Editing an antibody Fv against a Microbacterium protein

The target is the protein-tyrosine-phosphatase-like N-terminal domain-containing protein from Microbacterium, possibly just one domain of it: MNAHRGQDGLLSPDLVLHRAAERLAHQFTGTVNEETVERVVFESYTALARTAAVTTHLPTVAEKFARDRLTAAS

The starting Fv, numbered sequentially along each chain: VH: QVQLQQSGAEVKKPGESLKISCKGSGYDFTASKIGWVRQMPGKGLEWMGIIFPYSSTIRYSPSFQGQVTISADKSISTAYMQWSSLKASDTAMYYCARFPFWTYDSSSGSAYRPFTIWGQGTMVTVSS VL: DIQMTQSPSTLSASVGDRVTITCRASQSIIPGVAWYQQKPGKAPKLLIYQNTNLQSGVPSRFSGSESGTEFTLTISSLQPDDFATYYCQQMVFYYRTFGQGTKLEIK

The predicted pose of the binder on its target:
């Protein structure tokens, strides 16, 4: 989905990624530290962004990858 | 320079209202989580609550739920704590802090986590 | 809400001593405990995050460890600058609960 405009005036994924991290933090309440959830979301996005030709759905894919990683680790 | 600048010391009477501020500069305020911490004279640190301005999420410690109001004005990069009716037991030092958060920098292709930083504190004295 | 029980409340030690400060969480948690140092009249300073990670610029004599619901800050060889009050803080979801603090005093 759409990335929100960031500090530099270009589209930024930060808002969408933080919303995803908040959803995952709720899912893993009492299981995974909130900071760890955020880290895994941003690391997943970063890894995908290195090789992606198209970024339109990249935050959504990153959320899925992050959820899978957090589930495996818990 | 990344910093949190808090409003000045306050001397108030019981029953008065008060709003203190914490202004962030040198970074993207909206991408940060701002927390408030009370320290009564000679006592330890007490977490009061936290706000994430990007999502407008606010969470209070159970001990402070209903006792204070936390808010932010993103347009001026400022977080607030507010009492509707001060008590003598509200006499304390109040800190704001930027807790760790993650951000993605598209120009470098990297994610990173800025440091925790603390404001200098606002001393609030409530006495007759 | 998760409680953090910190011990001891006061610790007397000499320069060169190894000291250990402990926090116990009321529930099992995935790692996310931070440790802070506070000197009188100053804001707290972050030492350790996520249980064991040393914050940049903090001397290597500080270390953190975890075992179950117990989290430990160790100073391997106490220096004069280390006499201060230390707090643990747990970070799970939006919770940022502090331990009661440990005042480290010169013997």

Every structure and binding outcome here is a computer prediction, and none is measured.

1. The first edit is heavy P100A, in CDR-H3, where the proline only grazes target E38. When it comes to this edit, predicted binding gets far worse, and the starting design remains the running best. The variant has no reliable pose. So faint a contact hardly explains the loss, and I suspect the proline's rigid ring holds the loop in a shape that presents its neighbors to the target.

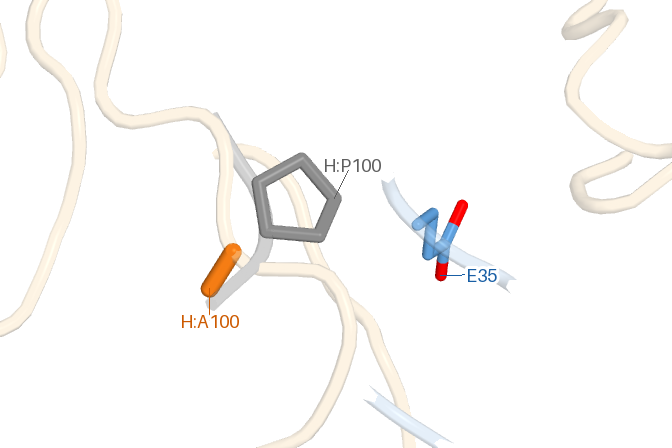
Heavy P100A laid onto the starting pose near target E35, with the old side chain gray, the new one orange and target residues blue. Only one of the repeated predictions is pictured each time, with dashes for its possible hydrogen bonds; the description keeps to bonds found in a majority of the models.

2. Next is heavy F52I/S55T/F101M. F52 in CDR-H2 and F101 in CDR-H3 both rest against target H18, while S55 hydrogen bonds to target E22. I'd call this set a predicted winner for binding, and it becomes the running best. Heavy I52 just brushes E22, and M101 stays against H18. Heavy T55 keeps the E22 bond, packs against that residue too, and adds a backbone hydrogen bond with target R19. Nearby, heavy Y54 gains contact with target H4 and a hydrogen bond to the backbone of L15, while light I30 forms a backbone bond with target T31. Threonine offers serine's hydroxyl plus a methyl, and a smaller residue at 52 may let the loop settle closer, but this variant cannot apportion the credit.

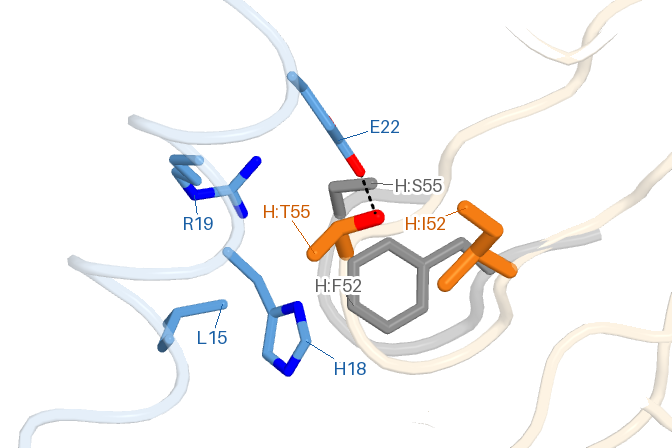
Heavy S55T and F52I beside target L15, H18, R19 and E22.

3. In light S28G/G32F/Y94W, the CDR-L1 residues start with only faint contacts, S28 with target G30 and T31, and G32 with target N33 and T36. Y94, in CDR-L3, lies against target E22 and E34. What these edits do to predicted binding is weaken it severely, so they are dropped. No convincing pose emerges. The larger rings at 32 and 94 may crowd the interface, or glycine at 28 may loosen the loop.

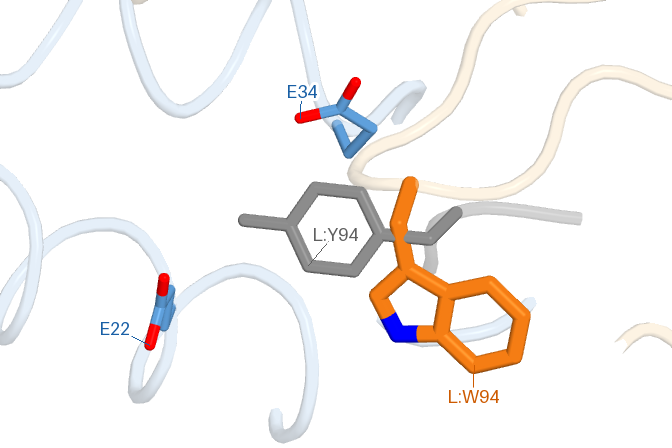
Light Y94W laid onto the running best's pose, with target E22 and E34.

4. This variant combines heavy M101R with light G32H/R96P. Heavy M101 contacts target H18, light G32 skims N33 and T36, and light R96 forms salt bridges with target E34 and E35. Predicted recognition of the target is poorer than in the running best. Heavy R101 keeps the H18 contact and adds a hydrogen bond, but light H32 only grazes E35, P96 has no lasting contact, and the pose shifts. Heavy R59 takes over from heavy K33 at E34, and heavy Y54 loses target H4 and D14. Removing light R96's positive charge from an acidic patch is a plausible cause, though it is not tested alone.

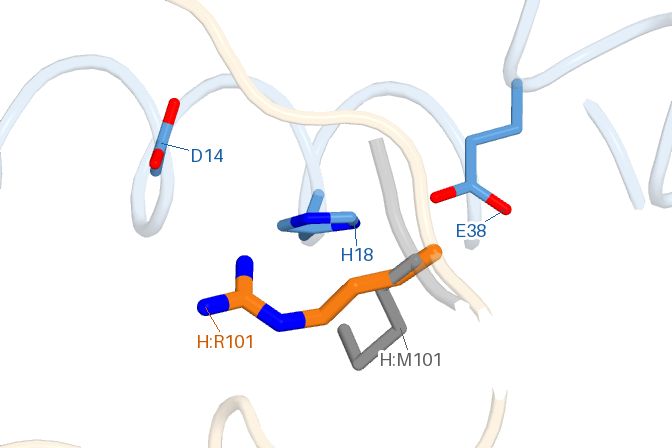
Heavy M101R with target D14, H18 and E38.

5. Heavy S110D changes a CDR-H3 serine that sits against target F42 and hydrogen bonds with T46 through both side chain and backbone. With this edit, predicted binding stays about where it was, and the running best stands. The aspartate retains only a slight touch on T46, and heavy Y54 loses target H4. Apparently the serine's hydrogen bonds add little, perhaps because water can satisfy the same groups.

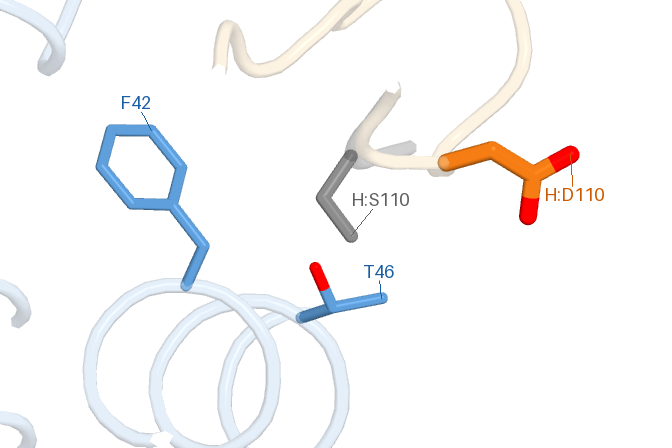
Heavy S110D beside target F42 and T46.

6. Heavy S107Y comes with light G32V/F93G. Heavy S107 brushes target Q7, light G32 is at the edge of N33 and T36, and light F93 covers target A25, H26 and T29. I'd call this combination a big loser for predicted binding. It yields no trustworthy pose and is discarded. Glycine at 93 removes a whole aromatic contact surface, which is my first suspect, but the added bulk at either other position could also contribute.

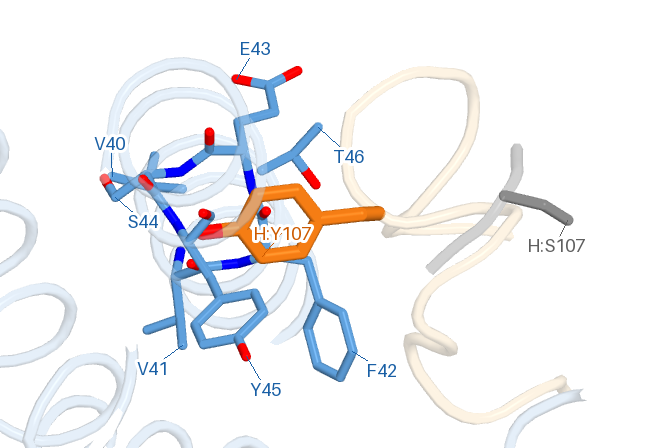
Heavy S107Y laid onto the running best's pose, with target V40 through T46.

7. Now take heavy K33S/Y54L/G109P. K33, in CDR-H1, forms salt bridges with target E34 and E38. Y54 touches target H4, D14, L15 and H18 and hydrogen bonds to the L15 backbone, while G109 only skims T46 and R50. These edits are predicted to weaken binding sharply. The Fv docks differently, with S33 making no stable contact, L54 keeping only L15, and P109 lying against target F42 and Y45. The proline's new contacts probably cannot repay the lost charge pairing and tyrosine contacts, and it may itself reshape CDR-H3.

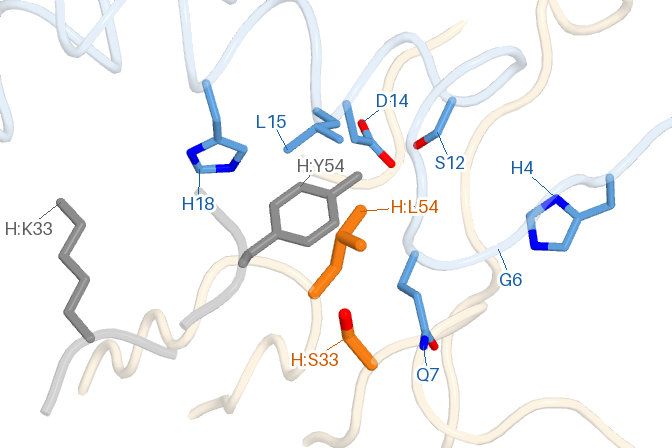
Heavy Y54L and K33S, with target residues including H4, D14, L15 and H18.

8. Here heavy T57S/W102F is paired with light I30S. Heavy T57 touches and hydrogen bonds to target E22. Heavy W102 lies against target E38, R39 and F42, with backbone hydrogen bonds to H18 and E38. Light I30 makes backbone bonds with target T31 and N33 and touches V32, T36 and A73. In this variant, predicted recognition is about equal to that of the running best, so it is not adopted. Heavy S57 keeps the E22 bond and F102 reproduces the tryptophan's contacts, suggesting that a hydroxyl and an aromatic ring are what matter there. Light S30 keeps only a backbone bond with N33, while light V92 loses target T29 and light Y94 loses E22. The contacts don't explain why those losses cost so little.

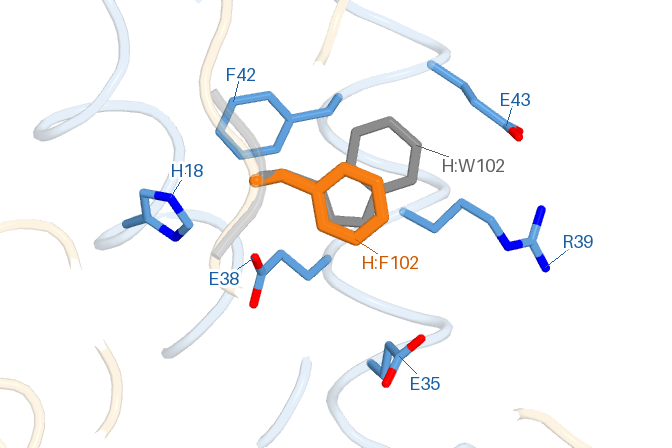
Heavy W102F among target residues including H18, E38, R39 and F42.

9. Heavy W102S with light F93I/Y94R replaces aromatic residues on both chains. Heavy W102 rests on target E38, R39 and F42, light F93 on A25, H26 and T29, and light Y94 on E22 and E34. Here predicted binding gets far worse, with no dependable pose. Serine cannot cover the surface that tryptophan or phenylalanine does at 102, and an arginine near glutamates is evidently no rescue in this setting. Lost ring packing is the likely theme, but no single edit can be blamed.

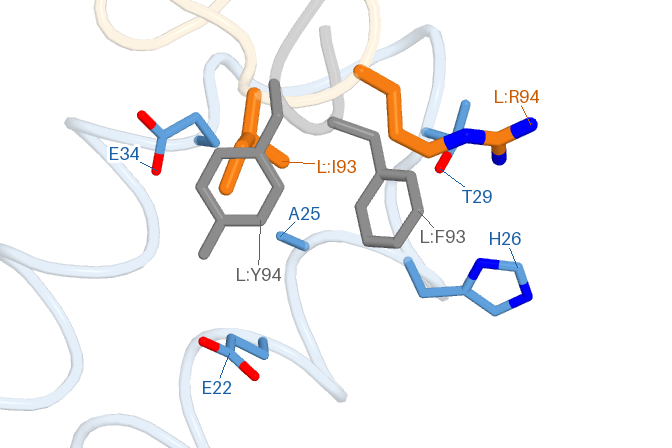
Light F93I/Y94R laid onto the running best's pose, with target E22, A25, H26, T29 and E34.

10. Heavy S107N alters the CDR-H3 serine that grazes target Q7. I'd call it neutral for predicted binding, and the running best is unchanged. The asparagine finds no steady partner, and heavy Y54 again loses target H4. Position 107 seems peripheral enough to accept either small polar residue.

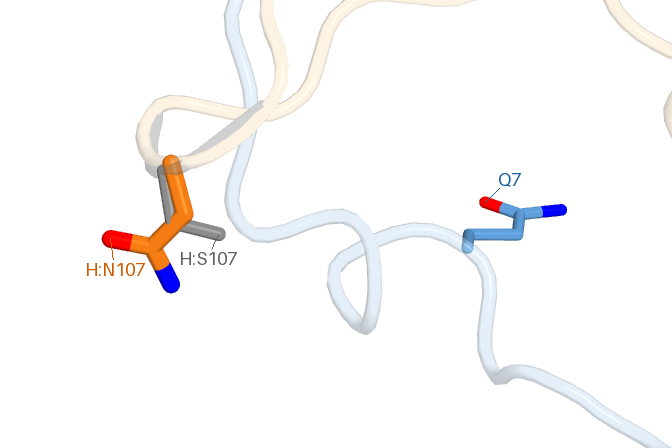
Heavy S107N near target Q7.

11. Heavy T57S/W102F returns, this time with heavy Y112P. T57 bonds to target E22, W102 sits against E38, R39 and F42, and Y112 makes a glancing contact with E35. What this set does to predicted binding is leave it roughly as is, so it is not kept. S57 retains the E22 bond, F102 retains the tryptophan's contacts, and P112 has no persistent contact. Heavy T103 gains target D14, heavy S110 bonds to the backbone of target F42, and heavy Y54 loses H4. This supports the tolerance seen in variant 8 and suggests that the ring at 112 is dispensable.

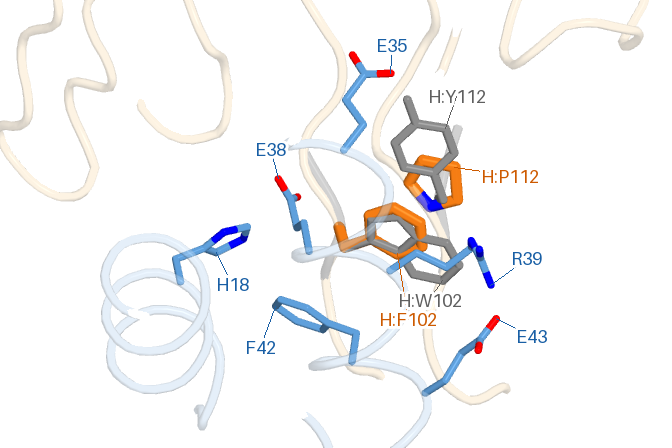
Heavy W102F and Y112P, with target residues including E35, E38, R39 and F42.

12. Heavy Y104H is joined by light I29L/F93K. Heavy Y104 nestles among target P13, F42, Y45 and T46 and has a backbone hydrogen bond with D14. Light I29 touches target T31, and light F93 covers A25, H26 and T29. Predicted recognition is far poorer than in the running best, and no credible pose is found. A smaller, more polar histidine may suit the largely hydrophobic patch at 104 poorly, and lysine trades the flat ring at 93 for a flexible charge. Their effects cannot be separated from each other or from I29L.

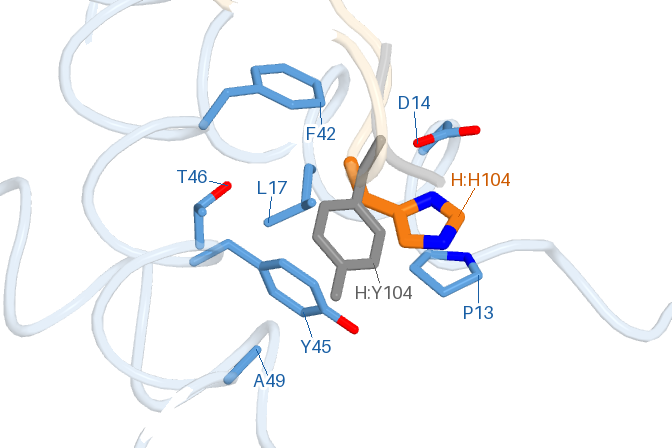
Heavy Y104H with target residues including P13, D14, F42, Y45 and T46.

13. Consider heavy M101T with light M91Q/Y94N. Heavy M101 leans on target H18, light M91 on E35, and light Y94 on E22 and E34. With these edits, predicted binding gets worse. Heavy T101 still reaches H18, but light Q91 only brushes E35. Light N94 stays against E34 and gains a backbone hydrogen bond there, while losing E22. Light I30 also loses target V32 and its T31 bond, and heavy Y54 loses H4. My guess is that these more polar side chains give up packing that the new bond cannot replace.

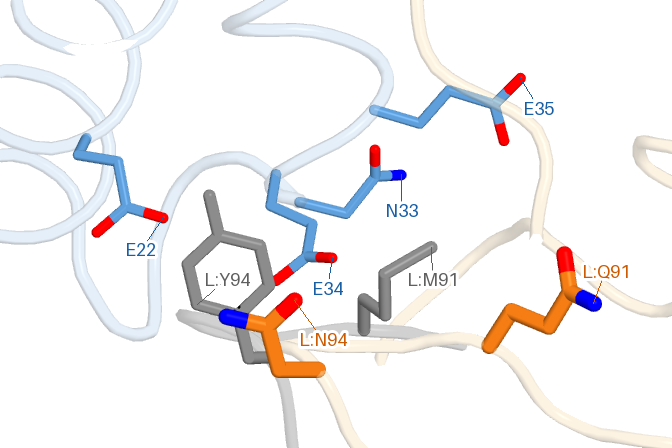
Light Y94N and M91Q beside target E22, N33, E34 and E35.

14. Heavy Y54E replaces the CDR-H2 tyrosine that contacts target H4, D14, L15 and H18 and bonds to the L15 backbone. I'd call it a major loser for predicted binding, with no reliable pose remaining. As a lone edit, it shows that this position matters in the model. Glutamate removes the ring and would put a negative charge beside target D14, so both poor packing and repulsion are plausible. The lost ring also fits the leucine in variant 7.

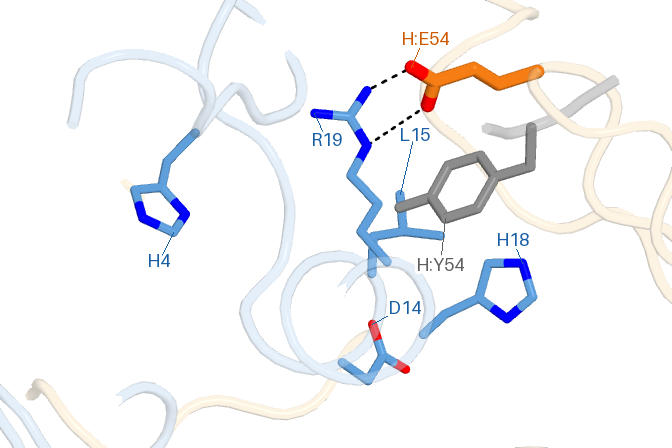
Heavy Y54E with target H4, D14, L15, H18 and R19.

15. In heavy T55L/Y104F/D105F, T55 starts with hydrogen bonds to target E22 and R19, Y104 sits among P13, F42, Y45 and T46, and D105 has no regular contact. The predicted effect is to weaken binding. L55 lies against target H18, R19 and E22 and keeps the backbone bond with R19, but cannot hydrogen bond to E22 through its side chain. F104 keeps only Y45 and the backbone bond with D14, and F105 finds no partner. Heavy Y54 loses target H4, and light F93 loses T29. The missing hydroxyls at 55 and 104 are reasonable suspects, though D105F could also disturb the loop.

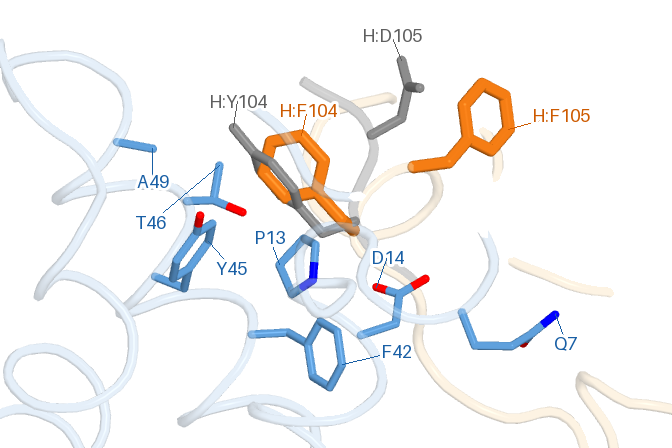
Heavy Y104F and D105F, with target residues including P13, D14, F42, Y45 and T46.

16. Heavy M101F restores the starting residue where methionine rests against target H18. In this variant, predicted recognition is improved over the running best, and the edit is kept. F101 also sits against H18. Heavy T103 gains target D14 and light M91 gains N33, while heavy Y54 gives up H18. A rigid ring may fit against the histidine better than a flexible methionine does. This suggests that variant 2 advanced despite F101M.

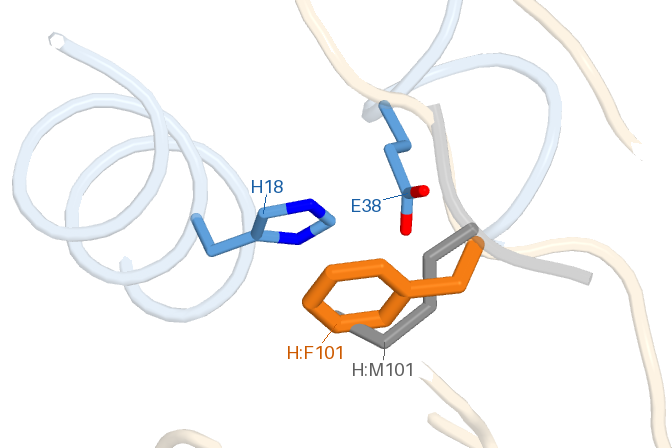
Heavy M101F beside target H18 and E38.

The best design overall is variant 16: VH: QVQLQQSGAEVKKPGESLKISCKGSGYDFTASKIGWVRQMPGKGLEWMGIIIPYTSTIRYSPSFQGQVTISADKSISTAYMQWSSLKASDTAMYYCARFPFWTYDSSSGSAYRPFTIWGQGTMVTVSS VL: DIQMTQSPSTLSASVGDRVTITCRASQSIIPGVAWYQQKPGKAPKLLIYQNTNLQSGVPSRFSGSESGTEFTLTISSLQPDDFATYYCQQMVFYYRTFGQGTKLEIK

It differs from the start only by heavy F52I/S55T, yet its predicted binding is far better and its interface is modelled with confidence. The gain belongs to the pair, since neither edit is tried alone.

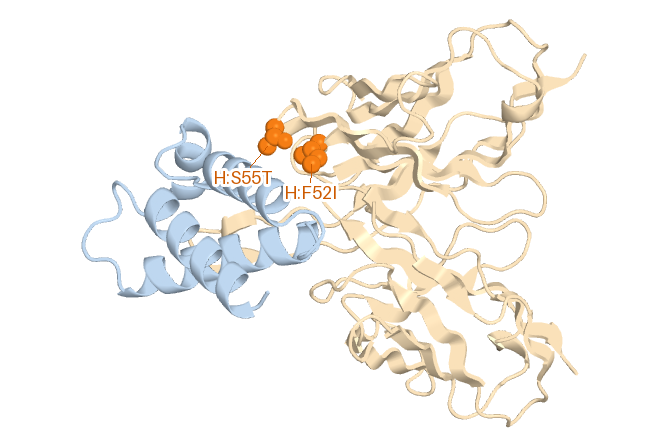
The whole final complex, with the target pale blue, the binder pale orange and the side chains that differ from the start as orange spheres.

So what does this target want? The predictions favor aromatic side chains against its helices: tyrosine at heavy 54 by target D14 and L15, phenylalanine at heavy 101 on H18, and tryptophan or phenylalanine at heavy 102 over E38, R39 and F42. They also favor keeping heavy Y104 among target P13, F42, Y45 and T46, light F93 on A25 and H26, and light Y94 by E22 and E34, although those residues are only changed alongside others.

For the acidic surface, the favored design puts small hydroxyl side chains at heavy 55 and 57 to meet target E22, with isoleucine at heavy 52. Positive charges at heavy K33, heavy R113 and light R96 pair with the patch formed by target E34, E35 and E38. Heavy P100 is worth keeping, probably for loop shape, while heavy 107, 110 and 112 and light 30 tolerate the replacements tried without any predicted gain.

The clearest things to avoid are alanine at heavy 100 and glutamate at heavy 54. More tentatively, the predictions argue against removing the salt bridges, swapping interface rings for small or polar side chains, and enlarging light G32.